The target is a DUF3558 family protein from Nocardiaceae, or possibly one domain of it: MLIARLRTVGVTGVAAVLLGGCGGSVKGTPVAELWDPCSIPSNALVGAGIDPAPLGSDKNPASTAAEAAFCTYATDSFDLTVYSFRAPMDARSTPEEAREEIEVGGRGAIRFDRPITPTWVSCIVGIDARSSSVELEARPDIVTPSNEDPCSVATKLTELLLPHLPR

The starting binder is a 120-residue nanobody: EVQLAESGGGLVEPGGSLRLSCAASGRNFVIYRMGWGRQAPGKQRELVATIDTNGKTKYVDSVKGRFTISRDNAKNTVYLQMNSLKPEDTAVYYCNAIATGSSPEFLFSWGQGTQVTVSS

The two are predicted to dock like this:
């Protein structure tokens, strides 16, 4: 009323009422929330022998559907990178590797090598969630290499961290 | 992508010291594990020291206790302090950057190198 000329409050109320139905102003295309690969609890990481201080991360990857959020951690002899994708593994085809189907803690998984150089090879274990996927990459430390097989490391770490991965 | 430029090489007597510097340019220096490698004549290039994004260092046995890697994230610079130099340390020294995550083609970068010669 007279507050209509001083309508900072009353218009706020009217604007708030109108906003209830019009949440579509920026709701255009809801994007399935990308699972945060840095969300694994510190105690689970420590229990798996992983330094919980990330070496690096990108939780908001560039706009392409092919890009992943990631979080990278150190162990004594390997780096572990946890990747989070918006699509299942089949939708992100990886045609070149000899892919091994395995089971980790009762879940089906794909395991494969990822060469960085001819002599520096990491291993990836990938697991589908409902409409998304996660990959765990074990990359050997180049200065203090381990005799342990990268694929054995990736599989073991995936099993240890499995309760914290999306379903 | 990161570009790397080394400096500080030179001729030094056995037992001497040198400090190498590597200026990094490009975005996101803080997400790189940094390192120093070397290549002696007729030999393969080898990484000798690394420093991770949290400042944790690793060294090969042949330089441990003599070389110290450090980084200054504010200046996008990595250093190699080399003490008690030996003739077998003679090599071209290269700065190295290893990305955490991402595709393999951006994972691994080397600088142009700086010559270190240890000779009486």
């Amino acid at each position: 009323m007279l507050i209509a000329r001083l309508r900072t409050v009353g218009v706020t109320g009217v604007a708030a009422v109108l906003l209830g139905g019009c949440g579509g102003s920026v709701k255009g295309t809801p994007v399935a929330e990308l699972w945060d690969p840095c969300s694994i609890p510190s105690n689970a990481l420590v229990g798996a022998g992983i330094d919980p201080a990330p070496l690096g991360s990108d939780k908001n990857p560039a706009s392409t559907a092919a890009e992943a959020a990631f979080c990278t951690y150190a162990t004594d002899s390997f780096d572990l990178t946890v990747y989070s994708f918006r699509a299942p593994m089949d939708a992100r085809s990886t045609p070149e590797e000899a892919r091994e189907e395995i089971e980790v803690g009762g879940r089906g998984a794909i395991r494969f090598d990822r060469p960085i150089t001819p002599t520096w090879v990491s291993c990836i274990v990938g697991i589908d969630a409902r409409s998304s996927s996660v990959e765990l990459e074990a990359r050997p430390d180049i200065v203090t290499p381990s005799n342990e097989d990268p694929c054995s490391v990736a599989t073991k770490l995936t099993e240890l961290l499995l309760p914290h991965l999306p379903r | 992508e990161v570009q790397l430029a080394e400096s500080g090489g030179g001729l030094v007597e056995p037992g001497g010291s040198l400090r190498l510097s590597c200026a990094a340019s490009g975005r996101n220096f803080v997400i790189y594990r940094m390192g120093w490698g070397r290549q002696a004549p007729g030999k393969q290039r080898e990484l000798v020291a690394t420093i991770d994004t949290n400042g944790k260092t690793k060294y090969v046995d042949s330089v441990k206790g003599r070389f110290t890697i450090s980084r200054d994230n504010a200046k996008n610079t990595v250093y190699l302090q080399m003490n008690s130099l030996k003739p077998e340390d003679t090599a071209v020294y290269y700065c190295n950057a290893i990305a955490t995550g991402s595709s393999p083609e951006f994972l691994f970068s080397w600088g142009q190198g700086t010559q270190v010669t240890v000779s009486s």

The site is a set of target strands and adjoining loops. It offers hydrophobic side chains, including Leu55, Phe70, Ile116, Trp120, Ile142 and Val143, alongside the charged Asp79, Arg139 and Asp141. The starting binder engages it with all three complementarity-determining regions (CDRs) and framework Leu47. Numbering is sequential along each chain, with no antibody scheme applied.

All structures and outcomes here come from computational prediction, and none is measured in an experiment. Each variant is made from the current lead, initially the starting binder, and compared with it. Mutations always refer to the binder.

## Variant 1: CDR1 and position 104

Tyr32Pro/Arg33Lys/Pro104Gly is predicted to be helpful and becomes the current lead. Binder Tyr32 has no stable contact, whereas proline rests on target Leu55 and Thr72. Binder Arg33 pairs only with target Asp79, while lysine also reaches Asp141. Gly104 in CDR3 makes a backbone hydrogen bond to target Tyr83, perhaps helped by its flexibility. The pose shifts, bringing binder Val30 onto target Gly56 and Phe70 and dropping some other contacts. No single mutation can claim the gain.

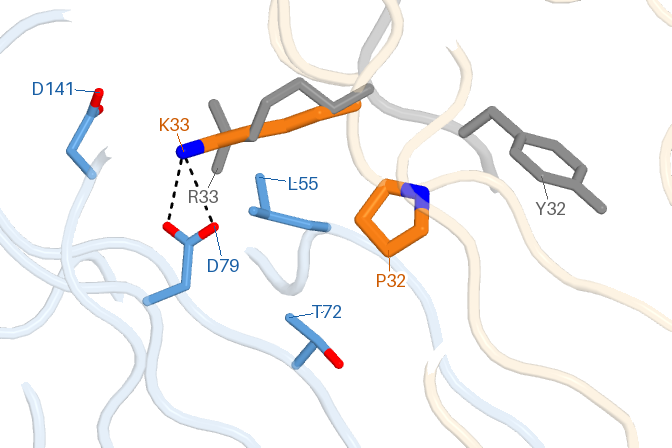
Arg33Lys and Tyr32Pro, with old side chains in gray and new ones in orange, beside target Leu55, Thr72, Asp79 and Asp141 in blue. Throughout, dashed lines are the polar contacts of just the one model drawn; the text goes by what most predictions agree on, which may be fewer bonds.

## Variant 2: positions 33 and 54

Lys33Thr/Asn54Ile is predicted to be very harmful. The short, neutral threonine loses the salt bridges to target Asp79 and Asp141 and only grazes Arg139. In CDR2, isoleucine trades asparagine's hydrogen bond to the target Ala53 backbone for packing on Leu55, and the pose shifts. Losing the lysine's charge is a plausible cost.

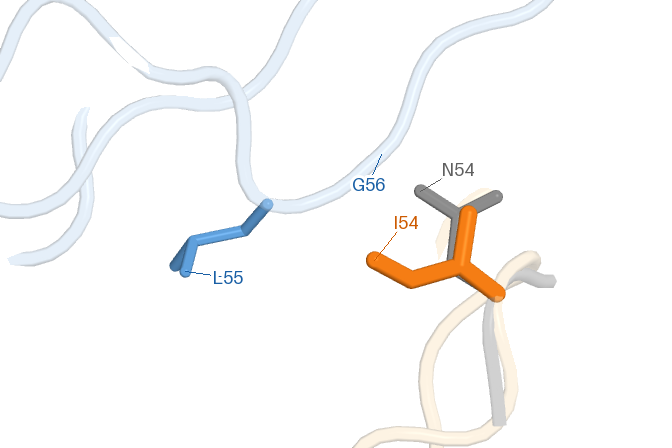
Asn54Ile near target Leu55 and Gly56, with the old binder laid onto the new pose.

## Variant 3: positions 54 and 58

The prediction for Asn54Ile/Lys58Arg is strongly harmful. In the lead, binder Lys58 forms a salt bridge with target Asp141, hydrogen-bonds to the Asp76 backbone and lies against Val143 and Thr144. Arginine keeps the charge, though its broader tip may fit poorly. The variant cannot be placed reliably, so its contacts offer no explanation.

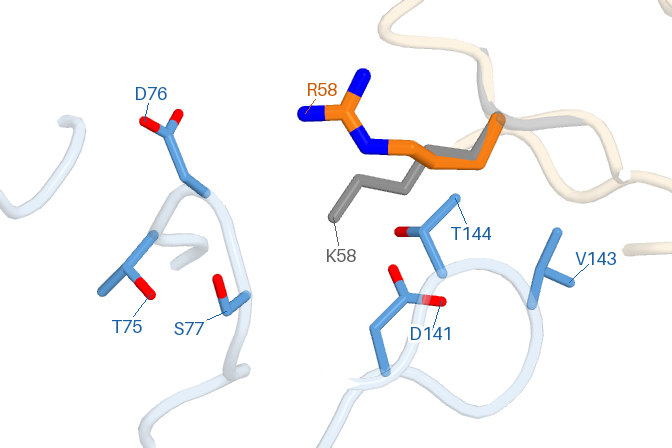
Lys58Arg near target Asp76, Asp141, Val143 and Thr144, with the variant laid onto the earlier pose.

## Variant 4: positions 54 and 103

Asn54Ile/Ser103Tyr is expected to do considerable harm. Tyrosine packs against target Glu67, which serine only brushes, and isoleucine again exchanges the bond to target Ala53 for contact with Leu55. Every variant carrying Asn54Ile fares badly, which casts suspicion on it, although it is never tested alone.

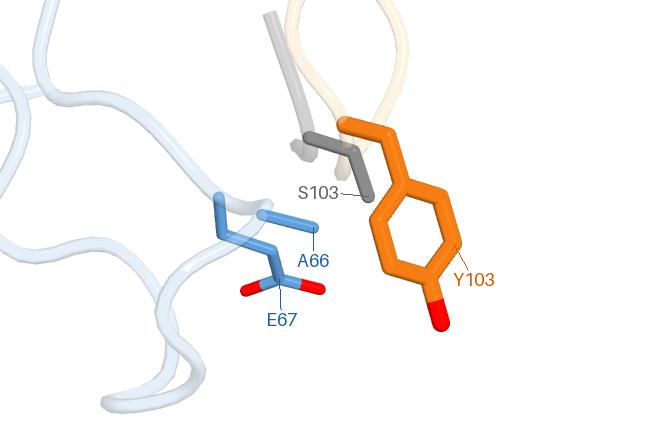
Ser103Tyr beside target Ala66 and Glu67.

## Variant 5: positions 30, 100 and 103

Together, Val30Tyr/Thr100Val/Ser103Arg are predicted to be very harmful. Tyrosine extends valine's contacts to target Leu55 and Ser57 and hydrogen-bonds to Thr72. Binder Val100 stays on target Phe70, and binder Arg103 meets target Glu67. However, binder Pro32 leaves target Thr72, and binder Thr53 stops packing against target Leu55. The larger ring may displace these residues.

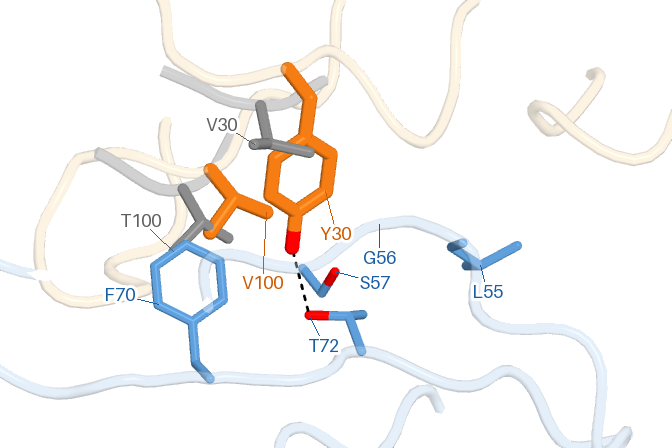
Val30Tyr and Thr100Val with target Leu55, Gly56, Ser57, Phe70 and Thr72.

## Variant 6: positions 33 and 102

Substantial harm is predicted for Lys33Tyr/Ser102Lys. Tyrosine touches target Leu55 and hydrogen-bonds to Asp79, but cannot replace the lysine's salt bridges. Binder Lys102 gains packing on target Asp58 and a backbone bond with Ala68. The pose shifts, and binder Pro32 and Thr50 lose packing. The new contacts apparently do not compensate.

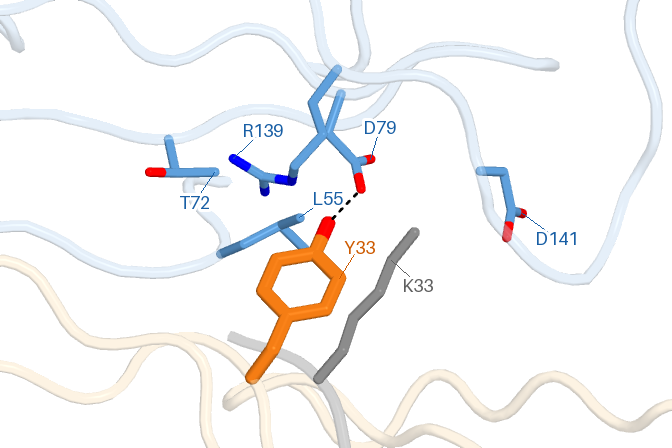
Lys33Tyr among target Leu55, Thr72, Asp79, Arg139 and Asp141.

## Variant 7: positions 102 and 104

Ser102Leu/Gly104Phe is predicted to be harmful. Leucine finds no lasting partner. Phenylalanine covers target Ala68, Ala69, Phe70 and Tyr83, but glycine's backbone bond to Tyr83 disappears. Binder Val30 also leaves target Gly56 and Phe70, and binder Pro32 leaves target Thr72, suggesting that changes in CDR3 can unseat CDR1.

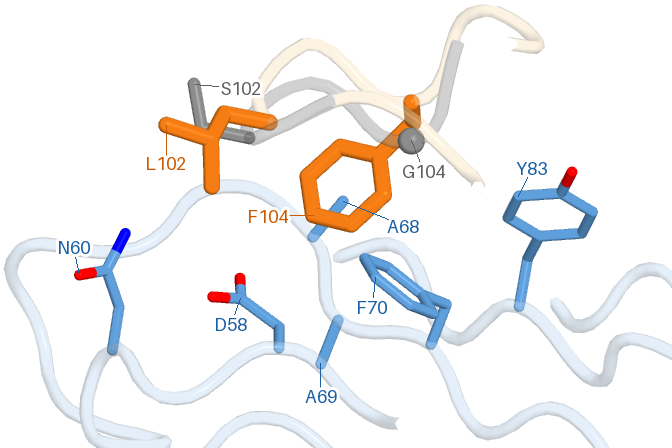
Gly104Phe and Ser102Leu with target Asp58, Ala68, Phe70 and Tyr83.

## Variant 8: positions 103 and 106

For Ser103Tyr/Phe106Tyr, the predicted effect is harmful. Binder Tyr103 gains packing on target Tyr83 and Phe85 and a hydrogen bond to Glu135. The ring at 106 keeps target Ile116 and Arg139 but exchanges Trp120 for Arg114. The same CDR1 contacts vanish as in variant 7, which may outweigh the gains.

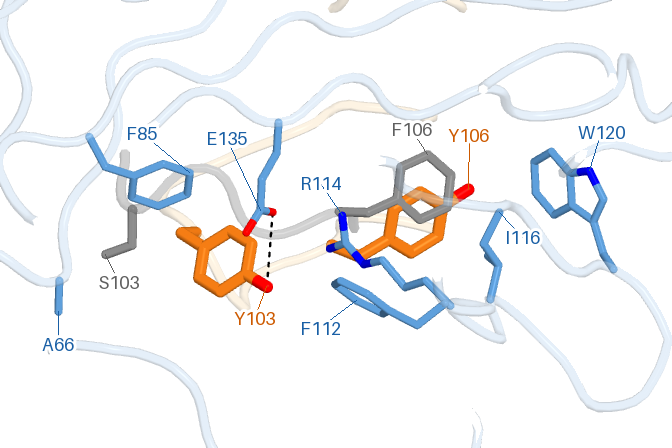
Phe106Tyr and Ser103Tyr with target Phe85, Arg114, Ile116, Trp120 and Glu135.

## Variant 9: positions 52 and 53

Asp52Glu/Thr53Ile is computed to be severely harmful. Both original residues lie against target Leu55, and the threonine hydrogen-bonds to its backbone. Lengthening one side chain and removing the other's hydroxyl could spoil this fit, but the variant yields no trustworthy pose to check that idea.

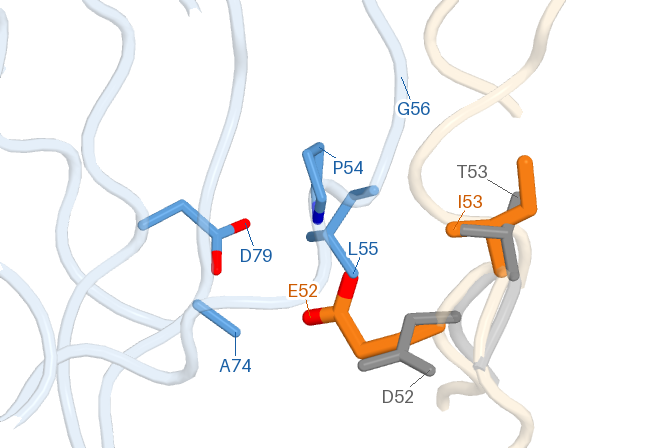
Thr53Ile and Asp52Glu near target Pro54, Leu55 and Asp79, with the variant laid onto the earlier pose.

## Variant 10: positions 30 and 105

Val30Asn/Glu105Asp is predicted to be harmful. The polar asparagine only skims target Gly56 and Phe70, where valine packs, and the shorter acid at 105 loses a faint contact with target Arg114. Binder Pro32 and Thr53 also lose some packing. A nonpolar residue at 30 probably suits this surface better.

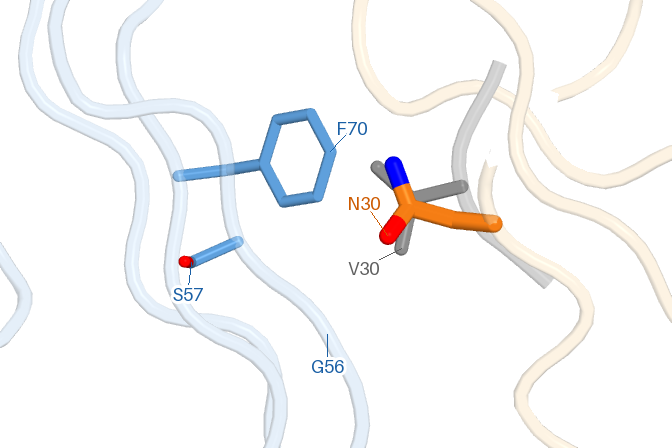
Val30Asn beside target Gly56, Ser57 and Phe70.

## Variant 11: positions 33, 101 and 102

The modelled effect of Lys33Pro/Gly101Ser/Ser102Trp is very harmful. The salt bridges from 33 disappear and the binder adopts a different pose. Proline now meets target Phe70, serine bonds to target Glu135, and tryptophan spreads over target Asp58, Lys59, Asn60 and Phe70. This fits a role for the lysine in orienting the binder.

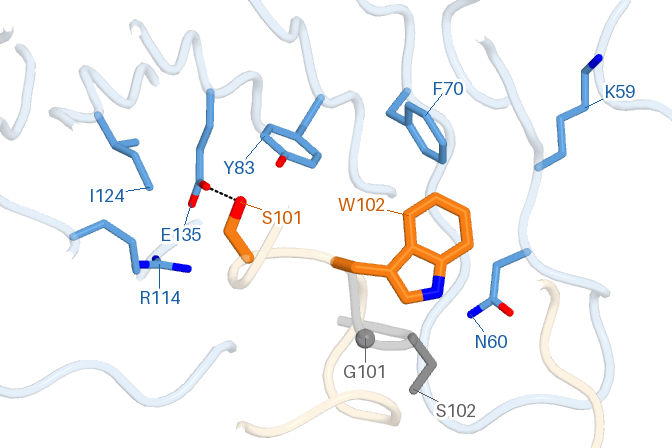
Ser102Trp and Gly101Ser near target Lys59, Asn60, Phe70 and Glu135, with the old binder laid onto the new pose.

## Variant 12: positions 103 and 104

Ser103Lys/Gly104Asp is expected to be harmful. Neither new charge finds a stable partner, and the backbone bond to target Tyr83 is lost. Binder Thr100 gains a hydrogen bond to target Thr72, but CDR1 loosens as in variant 7. With both phenylalanine and aspartate appearing in poorer variants, position 104 may need glycine's conformational freedom.

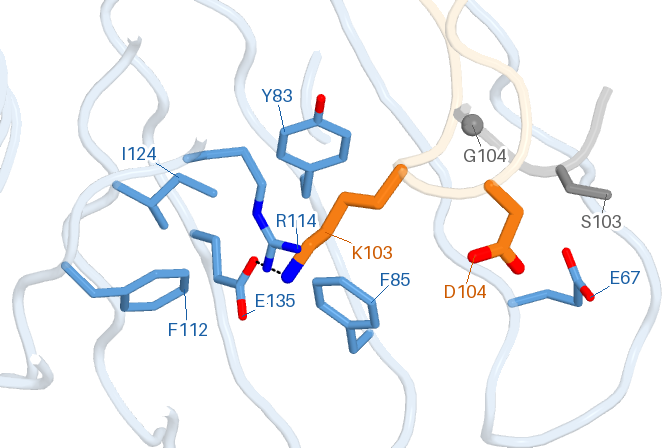
Ser103Lys and Gly104Asp near target Glu67, Tyr83, Arg114 and Glu135, with the old binder laid onto the new pose.

## Variant 13: positions 32 and 33

Pro32Tyr/Lys33Arg restores the starting CDR1 and is predicted to be very harmful. Tyrosine gives up proline's packing on target Leu55 and Thr72, and arginine pairs with target Asp79 but misses Asp141. Binder Val30 also loses its packing. Because binder Gly104 remains, this shows that the proline and lysine matter as a pair, without separating their contributions.

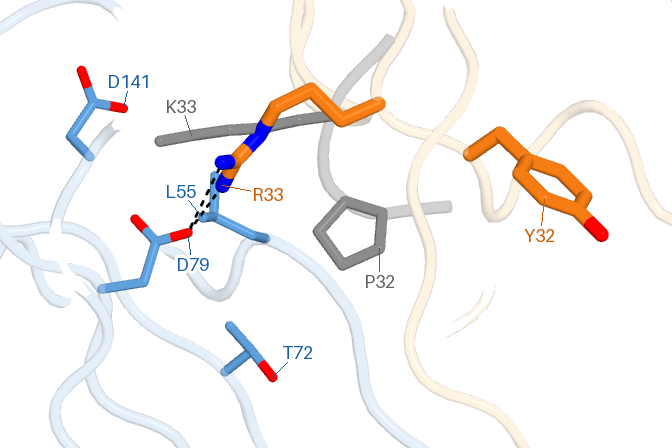
Lys33Arg and Pro32Tyr with target Leu55, Thr72, Asp79 and Asp141.

## Variant 14: positions 100 and 101

Thr100Ile/Gly101Arg is predicted to be helpful, and both mutations join the current lead. Isoleucine keeps threonine's contact with target Phe70 and adds Thr72, while arginine, like glycine, only grazes Phe70. Binder Leu47 and Phe108 gain packing on target Val143 and Ile142, respectively, though binder Phe106 leaves target Trp120. Better nonpolar coverage at 100 is a plausible reason, but the mutations are not separated.

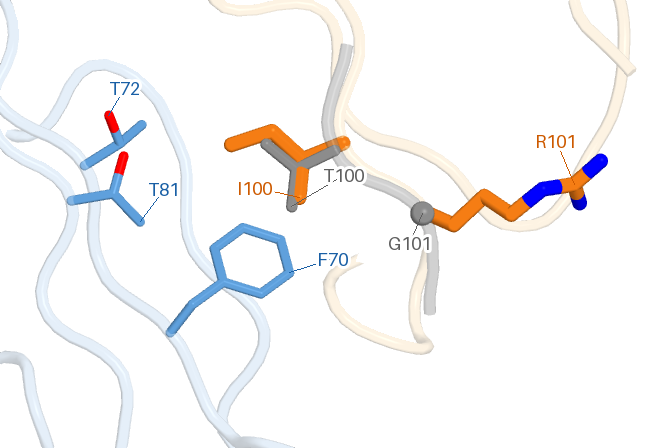
Thr100Ile and Gly101Arg beside target Phe70, Thr72 and Thr81.

## Variant 15: positions 52 and 108

Asp52Tyr/Phe108Gly has a strongly harmful predicted effect. Tyrosine keeps contact with target Leu55, adds Thr72 and hydrogen-bonds to Asp79. Glycine, however, removes the ring that lies against target Thr117, Trp120 and Ile142, and the binder takes a different pose. Uncovering that largely hydrophobic patch is a likely cost, though the added bulk at 52 could also contribute.

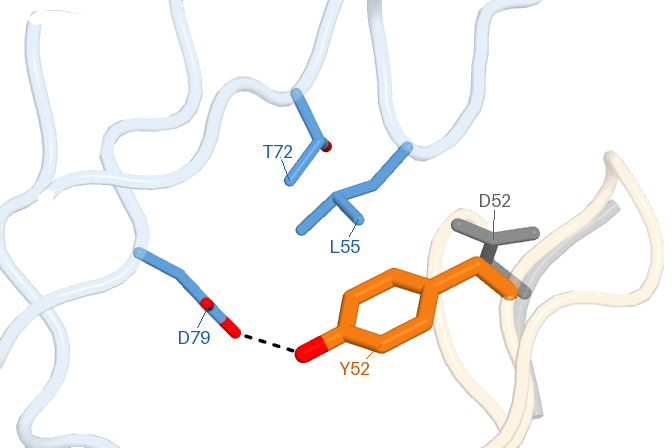
Asp52Tyr near target Leu55, Thr72 and Asp79, with the old binder laid onto the new pose.

## Variant 16: positions 98 and 103

The prediction for Ile98Gln/Ser103Arg is helpful, making this the current lead. The mutated residues' contacts do not explain why: glutamine replaces packing on target Trp120 with light touches there and at Asp79, and arginine only brushes target Ala66 and Ala68. The benefit may be indirect, since binder Ser102 gains a hydrogen bond to target Glu67 and binder Phe106 returns to target Trp120. Ser103Arg also appears in the much poorer variant 5, so it does not guarantee a gain.

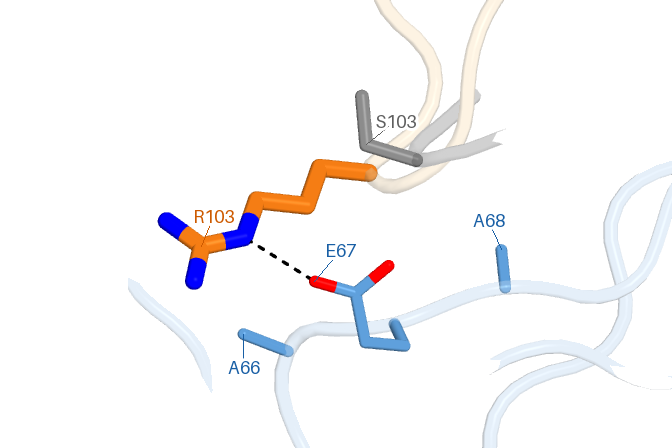
Ser103Arg beside target Ala66, Glu67 and Ala68.

## Variant 17: positions 100 and 106

Ile100Leu/Phe106Leu is predicted to be harmless but no real improvement, so the lead stands. Leucine at 100 still covers target Phe70 and Thr72, and leucine at 106 retains target Ile116, Trp120 and Arg139. Extra contacts from binder Gln98 and Ser102 bring no net benefit. Both positions seem to tolerate another sizeable hydrophobic residue.

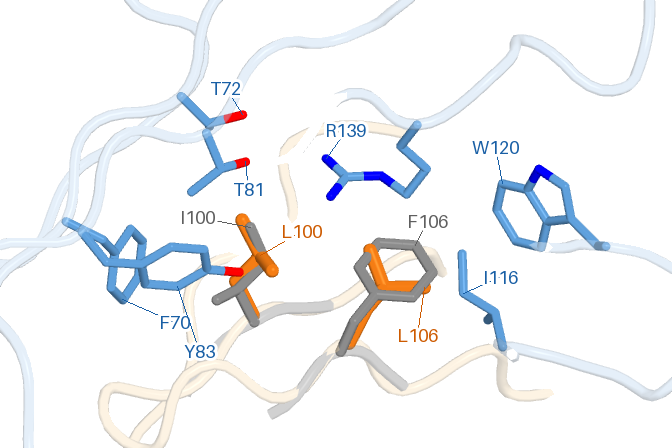
Ile100Leu and Phe106Leu with target Phe70, Thr72, Ile116, Trp120 and Arg139.

## Variant 18: positions 56 and 108

Lys56Arg/Phe108Tyr is expected to be roughly neutral and is not carried forward. Where lysine hardly engages, arginine makes a salt bridge to target Asp51 and a hydrogen bond to the Thr75 backbone. Tyrosine preserves the aromatic packing on target Trp120 and Ile142 and adds Thr117. The new polar bonds may only repay the cost of displacing water.

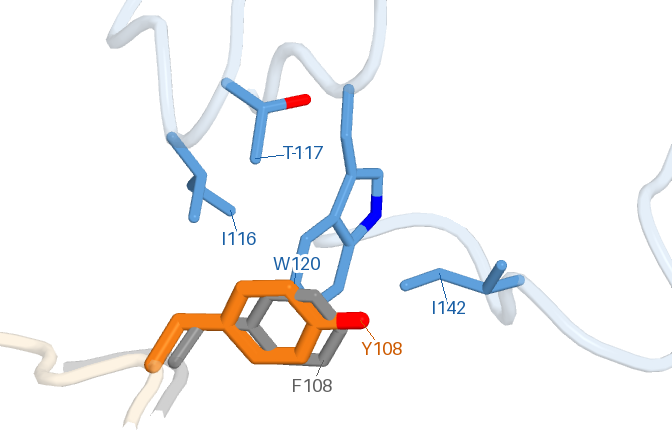
Phe108Tyr among target Ile116, Thr117, Trp120 and Ile142.

## The final design and what the target favors

The best design is variant 16, predicted to be far better than the start, with a confidently modelled interface. It carries Tyr32Pro/Arg33Lys/Ile98Gln/Thr100Ile/Gly101Arg/Ser103Arg/Pro104Gly.

Its sequence is: EVQLAESGGGLVEPGGSLRLSCAASGRNFVIPKMGWGRQAPGKQRELVATIDTNGKTKYVDSVKGRFTISRDNAKNTVYLQMNSLKPEDTAVYYCNAQAIRSRGEFLFSWGQGTQVTVSS

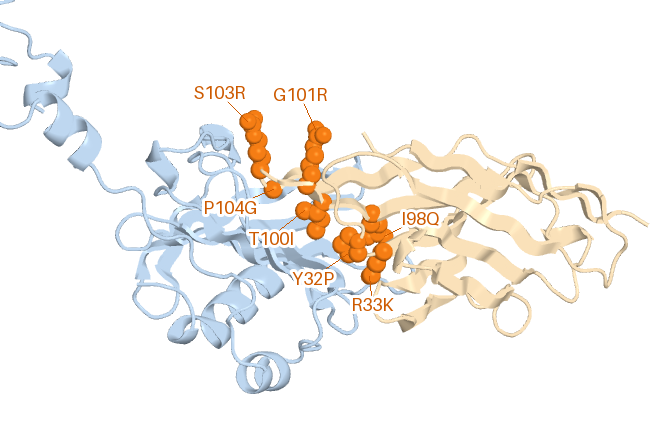
The final complex, with the target in pale blue, the binder in pale orange and side chains that differ from the start as orange spheres.

The predictions favor lysines facing the target's acids: binder Lys33 pairs with target Asp79 and Asp141, and binder Lys58 with target Asp141. They favor compact nonpolar residues over target Leu55, Gly56, Phe70 and Thr72, supplied by binder Val30, Pro32 and isoleucine or leucine at 100. Around target Trp120, they accept phenylalanine or leucine at binder position 106 and phenylalanine or tyrosine at 108, while binder Leu47 and Thr50 cover the target loop bearing Ile142 and Val143.

They also favor keeping the short polar binder residues Asp52, Thr53 and Asn54, the latter two bonding to the target backbone at Leu55 and Ala53. In CDR3, binder Ser102 bonds to target Glu67, and glycine is preferred at 104, where the backbone's partner in the final model is target Arg114.

Judging from mutations made in combination, the predictions disfavor replacing either lysine, putting isoleucine at 53 or 54, stripping the ring from 108, and adding aromatic bulk at 30 or 102 to 104. New contacts tend not to pay when they cost the existing salt bridges or the packing of CDR1.